Q: The target is dephospho-CoA kinase, and the binder is a 64-residue minibinder.

Target sequence: MRLIAIVGMPGAGKTEASEFLVKKGFQFIRLGQLTLDEVKKRGLKPTEENERPIRESIRREHGMDAFATLNFPKIDKLIKKGDVVIDGLYSWEEYLAFKKKYPGITVVAIYASPKTRYERLGNRQWDKKKDPKMKNRSYTKEEAASRDRAQLENLHSGPPIAMADFTIVNECSLRDLQKTIEEILKMVG

Starting design: MTELEKTFEKLYKGVAKSSRKAGMSEEQVRKNAYLGLLQYARVFGISPEEFKKALSEAYKRLFQ

How does the binder sit?

A: Its first helix lies against target Trp92, Glu93, Leu96, Glu153, His156 and Pro159. Its second also meets Trp92 and Glu153, and covers a surface including target Met9, Arg149, Leu152 and Ile161. All structures and changes in binding here are computed predictions, not measurements.

Q: What happens with p.Ser18Thr + p.Val43Thr + p.Phe44Tyr?

A: Binder Ser18 hydrogen-bonds to target Glu93, while Val43 and Phe44 both touch target Asp148 and Leu152. The variant is expected to be a much weaker binder than the start. It has no reliable pose, so the reason is uncertain, but new hydroxyls may be costly to bury.

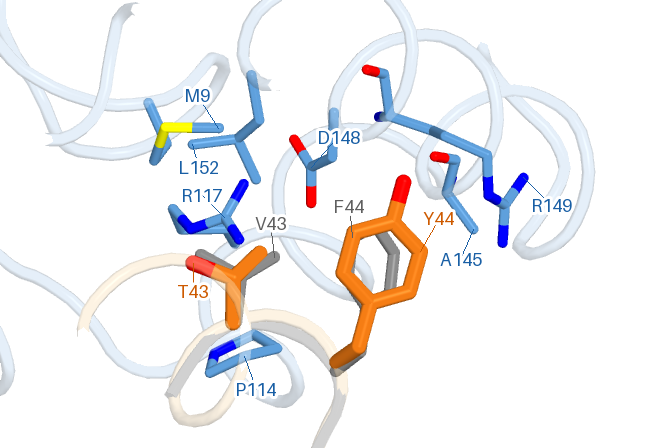
Binder p.Val43Thr + p.Phe44Tyr overlaid on the earlier pose, with old side chains gray, new ones orange, and target residues including Asp148, Arg149 and Leu152 blue. Here and below, any dashes link polar atoms that lie close in one sampled model; some don't hold up in repeat predictions, and the text doesn't count them.

Q: And p.Gly36Ala + p.Gln39Ala + p.Phe44Met?

A: Binder Gly36 grazes target Pro159, Gln39 meets target Gly158 and Ile161, and Phe44 covers target Ala145, Asp148, Arg149 and Leu152. This variant greatly underperforms the start in silico. Ala36 rests against target Pro159 and Met44 keeps phenylalanine's partners, but Ala39 no longer reaches target Ile161, possibly leaving a hydrophobic patch uncovered.

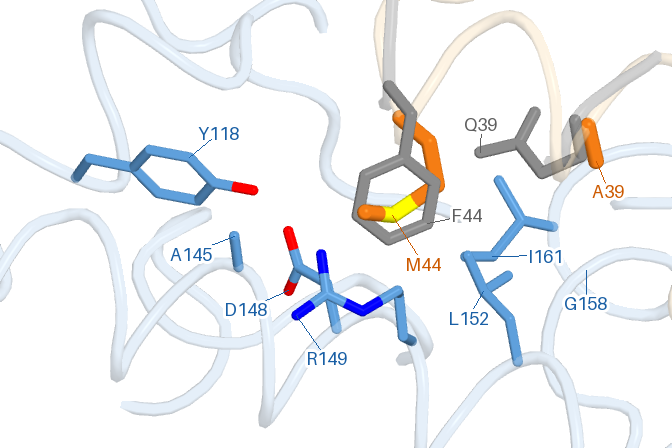
Binder p.Gln39Ala + p.Phe44Met near target Arg149, Leu152, Gly158 and Ile161.

Q: What about p.Gly36Ala + p.Gln39Phe + p.Phe44Met?

A: The same residues are replaced, including Gln39 beside target Gly158 and Ile161. The variant outperforms the start in silico and becomes the best design so far. Phe39 keeps both partners and adds target Met9 and Leu152, while Ala36 meets target Pro159 and Met44 loses target Asp148.

Only position 39 differs from the previous variant, so phenylalanine is clearly favored over alanine, probably because its ring spans the nonpolar patch. The separate effects of Ala36 and Met44 are unknown, but all three mutations carry forward.

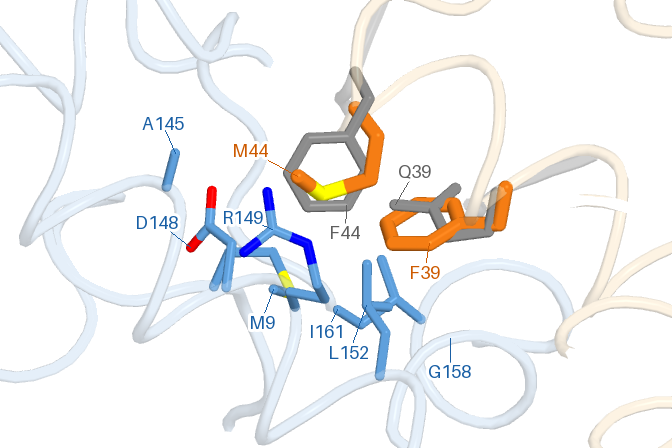
Binder p.Gln39Phe + p.Phe44Met near target Met9, Arg149, Leu152 and Ile161.

Q: How does p.Leu11Met + p.Tyr40Phe + p.Val43Leu fare?

A: Binder Leu11 touches target His156, Tyr40 hydrogen-bonds to target Glu153, and Val43 meets target Asp148 and Leu152. By the score, the variant is far inferior to the best design so far. Phe40 lacks the hydroxyl for that bond, Met11 shifts to target Glu153, and Leu43 touches target Met9 as Phe39 loses it. These disruptions may outweigh a new salt bridge between binder Lys10 and target Glu153.

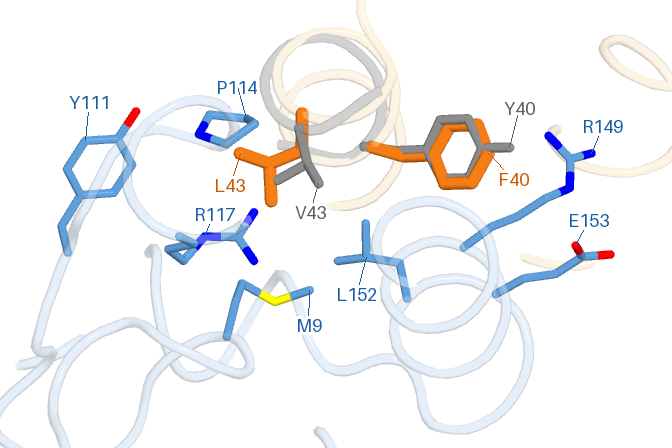
Binder p.Tyr40Phe + p.Val43Leu near target Met9, Pro114, Leu152 and Glu153.

Q: What does p.Val43Thr do alone?

A: Binder Val43 lies against target Asp148 and Leu152. The variant is about level by the score, and valine stays. Threonine keeps both contacts, probably because it has a similar branched shape. This suggests that it was not the main problem in the first variant, although its neighbors have since changed.

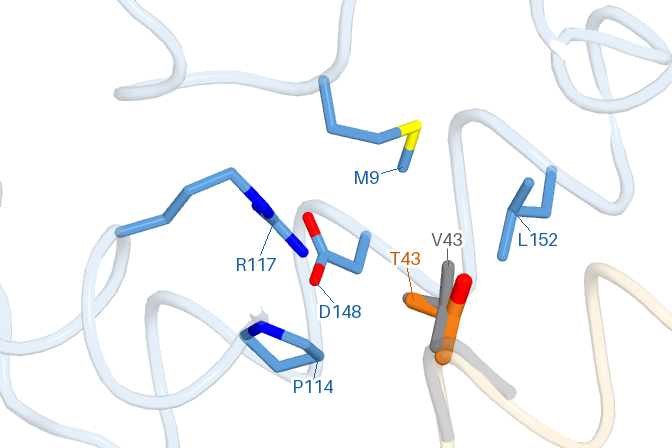
Binder p.Val43Thr near target Met9, Asp148 and Leu152.

Q: And p.Ala36Tyr + p.Tyr40Trp + p.Met44Asp?

A: Binder Ala36 rests on target Pro159, while Tyr40 and Met44 share target Arg149 and Leu152. A far weaker binder is expected, with no dependable placement. The larger rings may crowd the interface, and aspartate puts a negative charge where a nonpolar side chain sat.

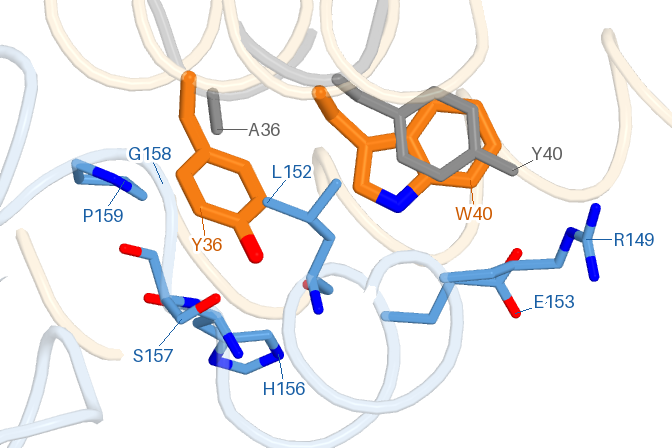
Binder p.Ala36Tyr + p.Tyr40Trp overlaid on the earlier pose near target Glu153, His156 and Pro159.

Q: What comes of p.Gln64Ser?

A: Binder Gln64 ends the chain and has no lasting target contact. The variant performs about equally in silico and is not kept. Serine finds no steady partner either, which likely explains the result.

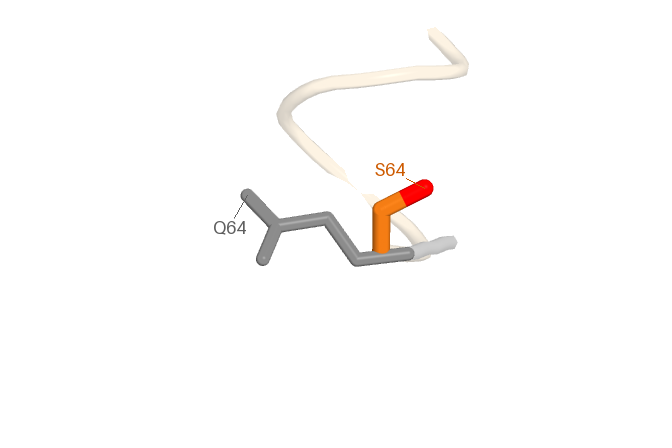
Binder p.Gln64Ser, with no target residue close enough to draw.

Q: How about p.Ser19Asn + p.Leu35Gln + p.Arg42Lys?

A: Binder Ser19 hydrogen-bonds to target Trp92, Leu35 brushes target Met163, and Arg42 skims target Tyr111 and Pro114. The combination underperforms heavily in silico, and its position is uncertain. Asparagine may not reproduce serine's bonding geometry, and glutamine makes position 35 polar, but neither effect is isolated.

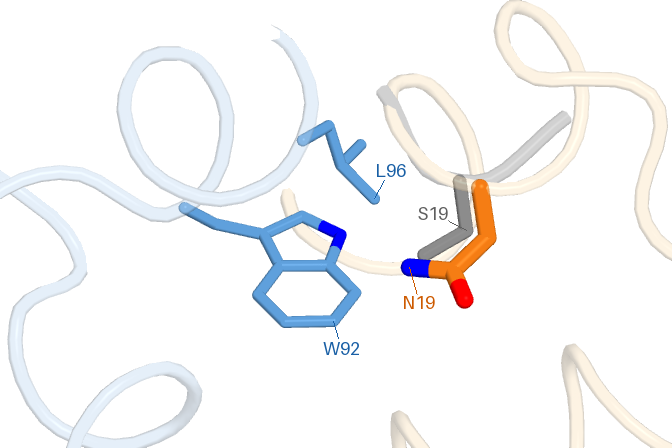
Binder p.Ser19Asn near target Trp92 and Leu96.

Q: What is predicted for p.Thr7His + p.Ser18Tyr + p.Ser19Leu?

A: Binder Thr7 touches target Glu153, and the serines hydrogen-bond to target Glu93 and Trp92. The variant is far inferior by the score. No trustworthy pose emerges, but larger side chains could both break those bonds and push the first helix away.

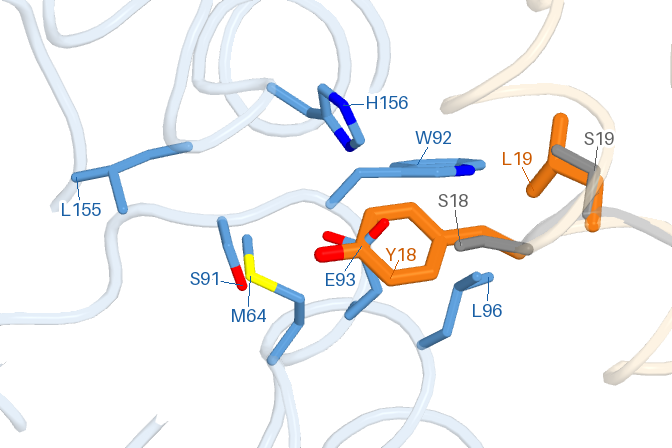
Binder p.Ser18Tyr + p.Ser19Leu overlaid on the earlier pose near target Trp92, Glu93 and Leu96.

Q: And p.Gln64Lys?

A: Binder Gln64 has no steady partner on the target. Predicted binding is essentially unchanged, so glutamine stays. Lysine also makes no lasting contact, and its charge is probably too distant to matter.

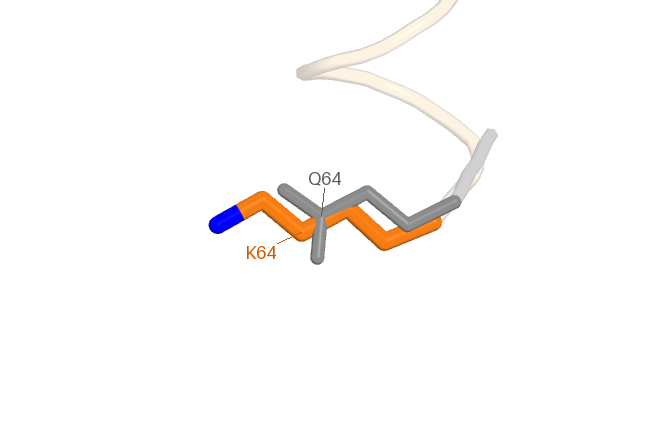
Binder p.Gln64Lys, with no target residue within drawing range.

Q: What happens with p.Gln28Glu + p.Leu35Ile?

A: Binder Gln28 has no stable target contact, and Leu35 only brushes target Met163. The variant is superior by the score, so both mutations join the best design so far. Glu28 still has no steady partner, and Ile35 lightly touches target Ala162 and Met163. These contacts do not explain the gain, and neither mutation can be credited alone.

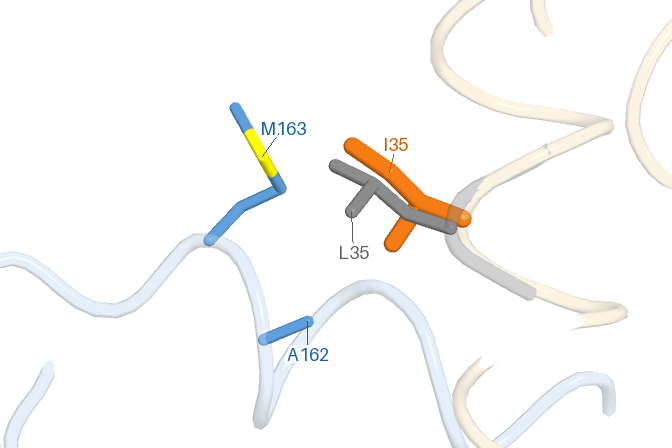
Binder p.Leu35Ile near target Ala162 and Met163.

Q: What does p.Leu11Phe do?

A: Binder Leu11 sits against target His156. This variant is expected to be a much weaker binder than the best design so far, and it cannot be placed reliably. With only one mutation, the loss traces to position 11, where a rigid ring may not fit the space that leucine occupies.

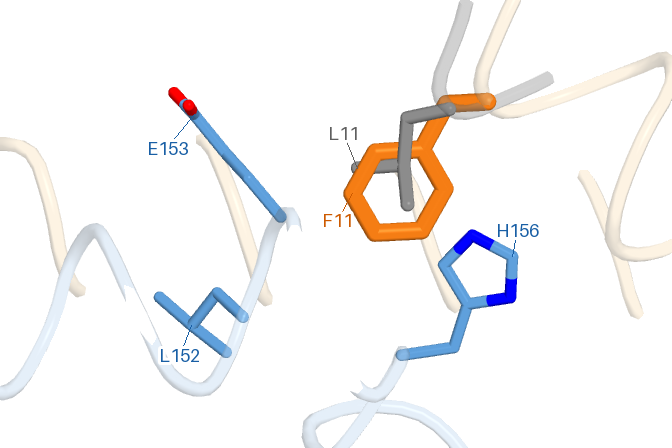
Binder p.Leu11Phe near target Leu152, Glu153 and His156.

Q: How does p.Ser19Gln + p.Asn32Arg + p.Phe39Leu fare?

A: Binder Ser19 and Asn32 both meet target Trp92, while Phe39 covers target Met9, Leu152, Gly158 and Ile161. In silico, the variant underperforms by a wide margin. Its contacts are unresolved, but longer side chains may crowd the target's tryptophan, and leucine may cover less of the nonpolar patch.

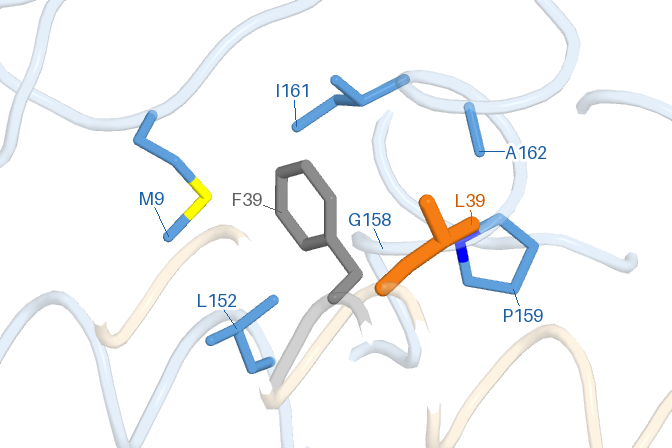
Binder p.Phe39Leu near target Met9, Leu152, Pro159 and Ile161.

Q: And p.Val15Gln + p.Met24Glu + p.Phe39Leu?

A: Binder Val15 touches target Trp92, His156 and Pro159, Met24 also meets that tryptophan, and Phe39 spans the patch around target Ile161. The result is far inferior by the score, with no clear pose. Polar replacements may suit the tryptophan's surface poorly. Both variants containing Leu39 fare badly, but each carries other mutations that could be responsible.

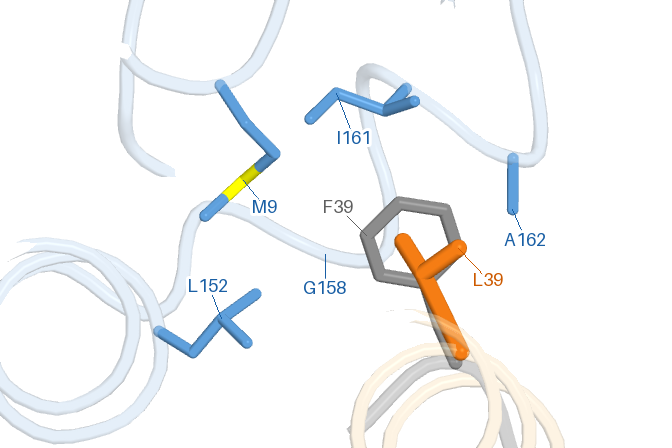
Binder p.Phe39Leu near target Met9, Leu152, Gly158 and Ile161.

Q: What about p.Thr7Asp + p.Leu11Ala + p.Val15Asn?

A: Binder Thr7 lies against target Glu153, while Leu11 and Val15 share target His156. A much weaker binder is expected, and no arrangement is predicted with confidence. Aspartate may repel the target's glutamate, while alanine and asparagine offer less nonpolar surface along the first helix.

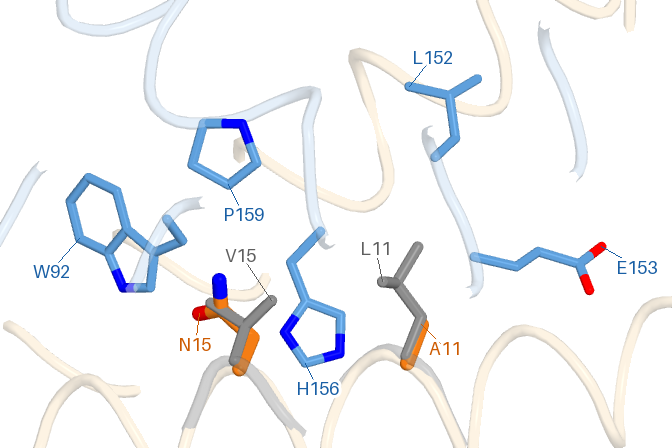
Binder p.Leu11Ala + p.Val15Asn overlaid on the earlier pose near target Trp92, His156 and Pro159.

Q: What comes of p.Glu28Gln + p.Val43Ala + p.Met44Tyr?

A: Binder Glu28 has no steady target partner, Val43 touches target Asp148 and Leu152, and Met44 meets target Arg149 and Leu152. The variant greatly underperforms in silico and has no settled pose. Alanine may leave a gap, and tyrosine may fit poorly. Tyr44 also appears in the first variant, though it is not isolated in either.

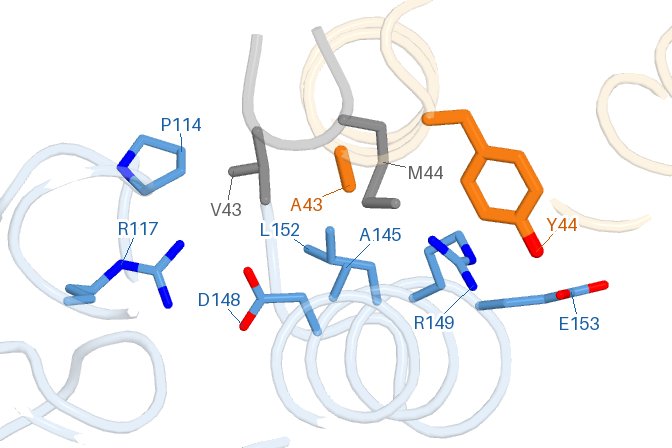
Binder p.Val43Ala + p.Met44Tyr near target Asp148, Arg149 and Leu152.

Q: What does p.Asn32Pro do?

A: Binder Asn32, in the second helix, rests against target Trp92. The variant is expected to be a stronger binder and becomes the best design so far. Pro32 keeps that contact, and binder Ile35 settles onto target Met163, while Val15 loses target Pro159 and Met24 loses target Trp92. Proline often disrupts helices, but here its nonpolar ring may suit the tryptophan or shift the helix favorably.

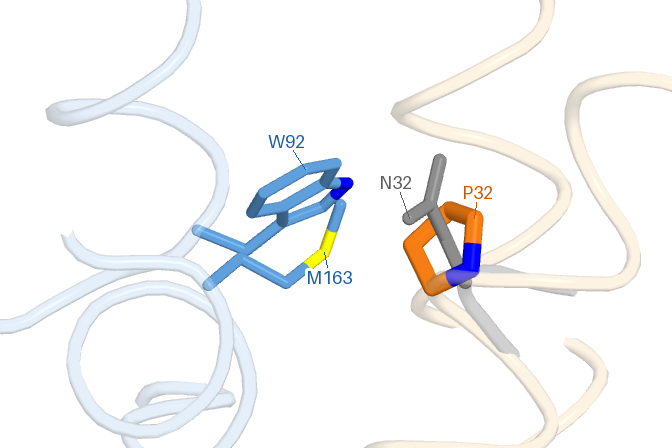
Binder p.Asn32Pro near target Trp92 and Met163.

Q: Which design is best overall?

A: The one carrying p.Gln28Glu + p.Asn32Pro + p.Leu35Ile + p.Gly36Ala + p.Gln39Phe + p.Phe44Met. It is far superior to the start by the score, and its interface is predicted with confidence.

Final design: MTELEKTFEKLYKGVAKSSRKAGMSEEEVRKPAYIALLFYARVMGISPEEFKKALSEAYKRLFQ

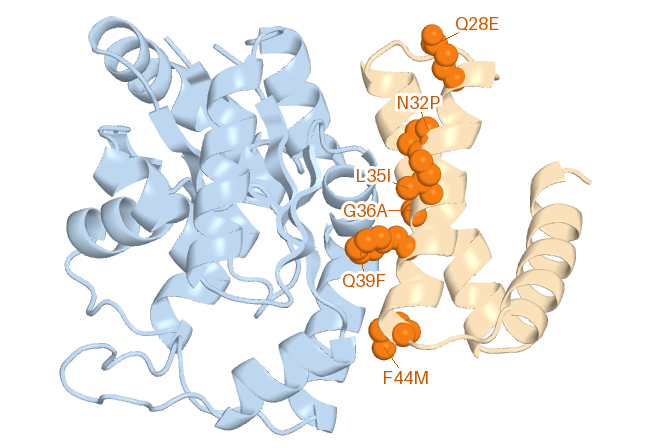
The whole final complex, with the target pale blue, the binder pale orange, and side chains that differ from the start as orange spheres.

Q: What does this target want from a binder?

A: The predictions favor close nonpolar packing in two regions. Around target Met9, Leu152 and Ile161, the clearest preference is phenylalanine at binder position 39. Nearby, the favored design has a small Ala36, a Tyr40 whose hydroxyl reaches target Glu153, and a flexible, nonpolar Met44. Position 43 accepts valine or threonine.

Around target Trp92 and His156, the predictions favor proline over asparagine at binder position 32, and leucine over phenylalanine at 11. Nonpolar Val15 and the small, hydrogen-bonding Ser18 and Ser19 appear worth keeping, though that evidence comes from combined mutations. Binder Glu28 and Ile35 are favored as a pair, while position 64 seems to matter little.

The predictions argue against combinations that add bulk at the binder's small contact residues, shrink its nonpolar ones or give them a charge, or remove its hydrogen bonds to target Trp92, Glu93 and Glu153.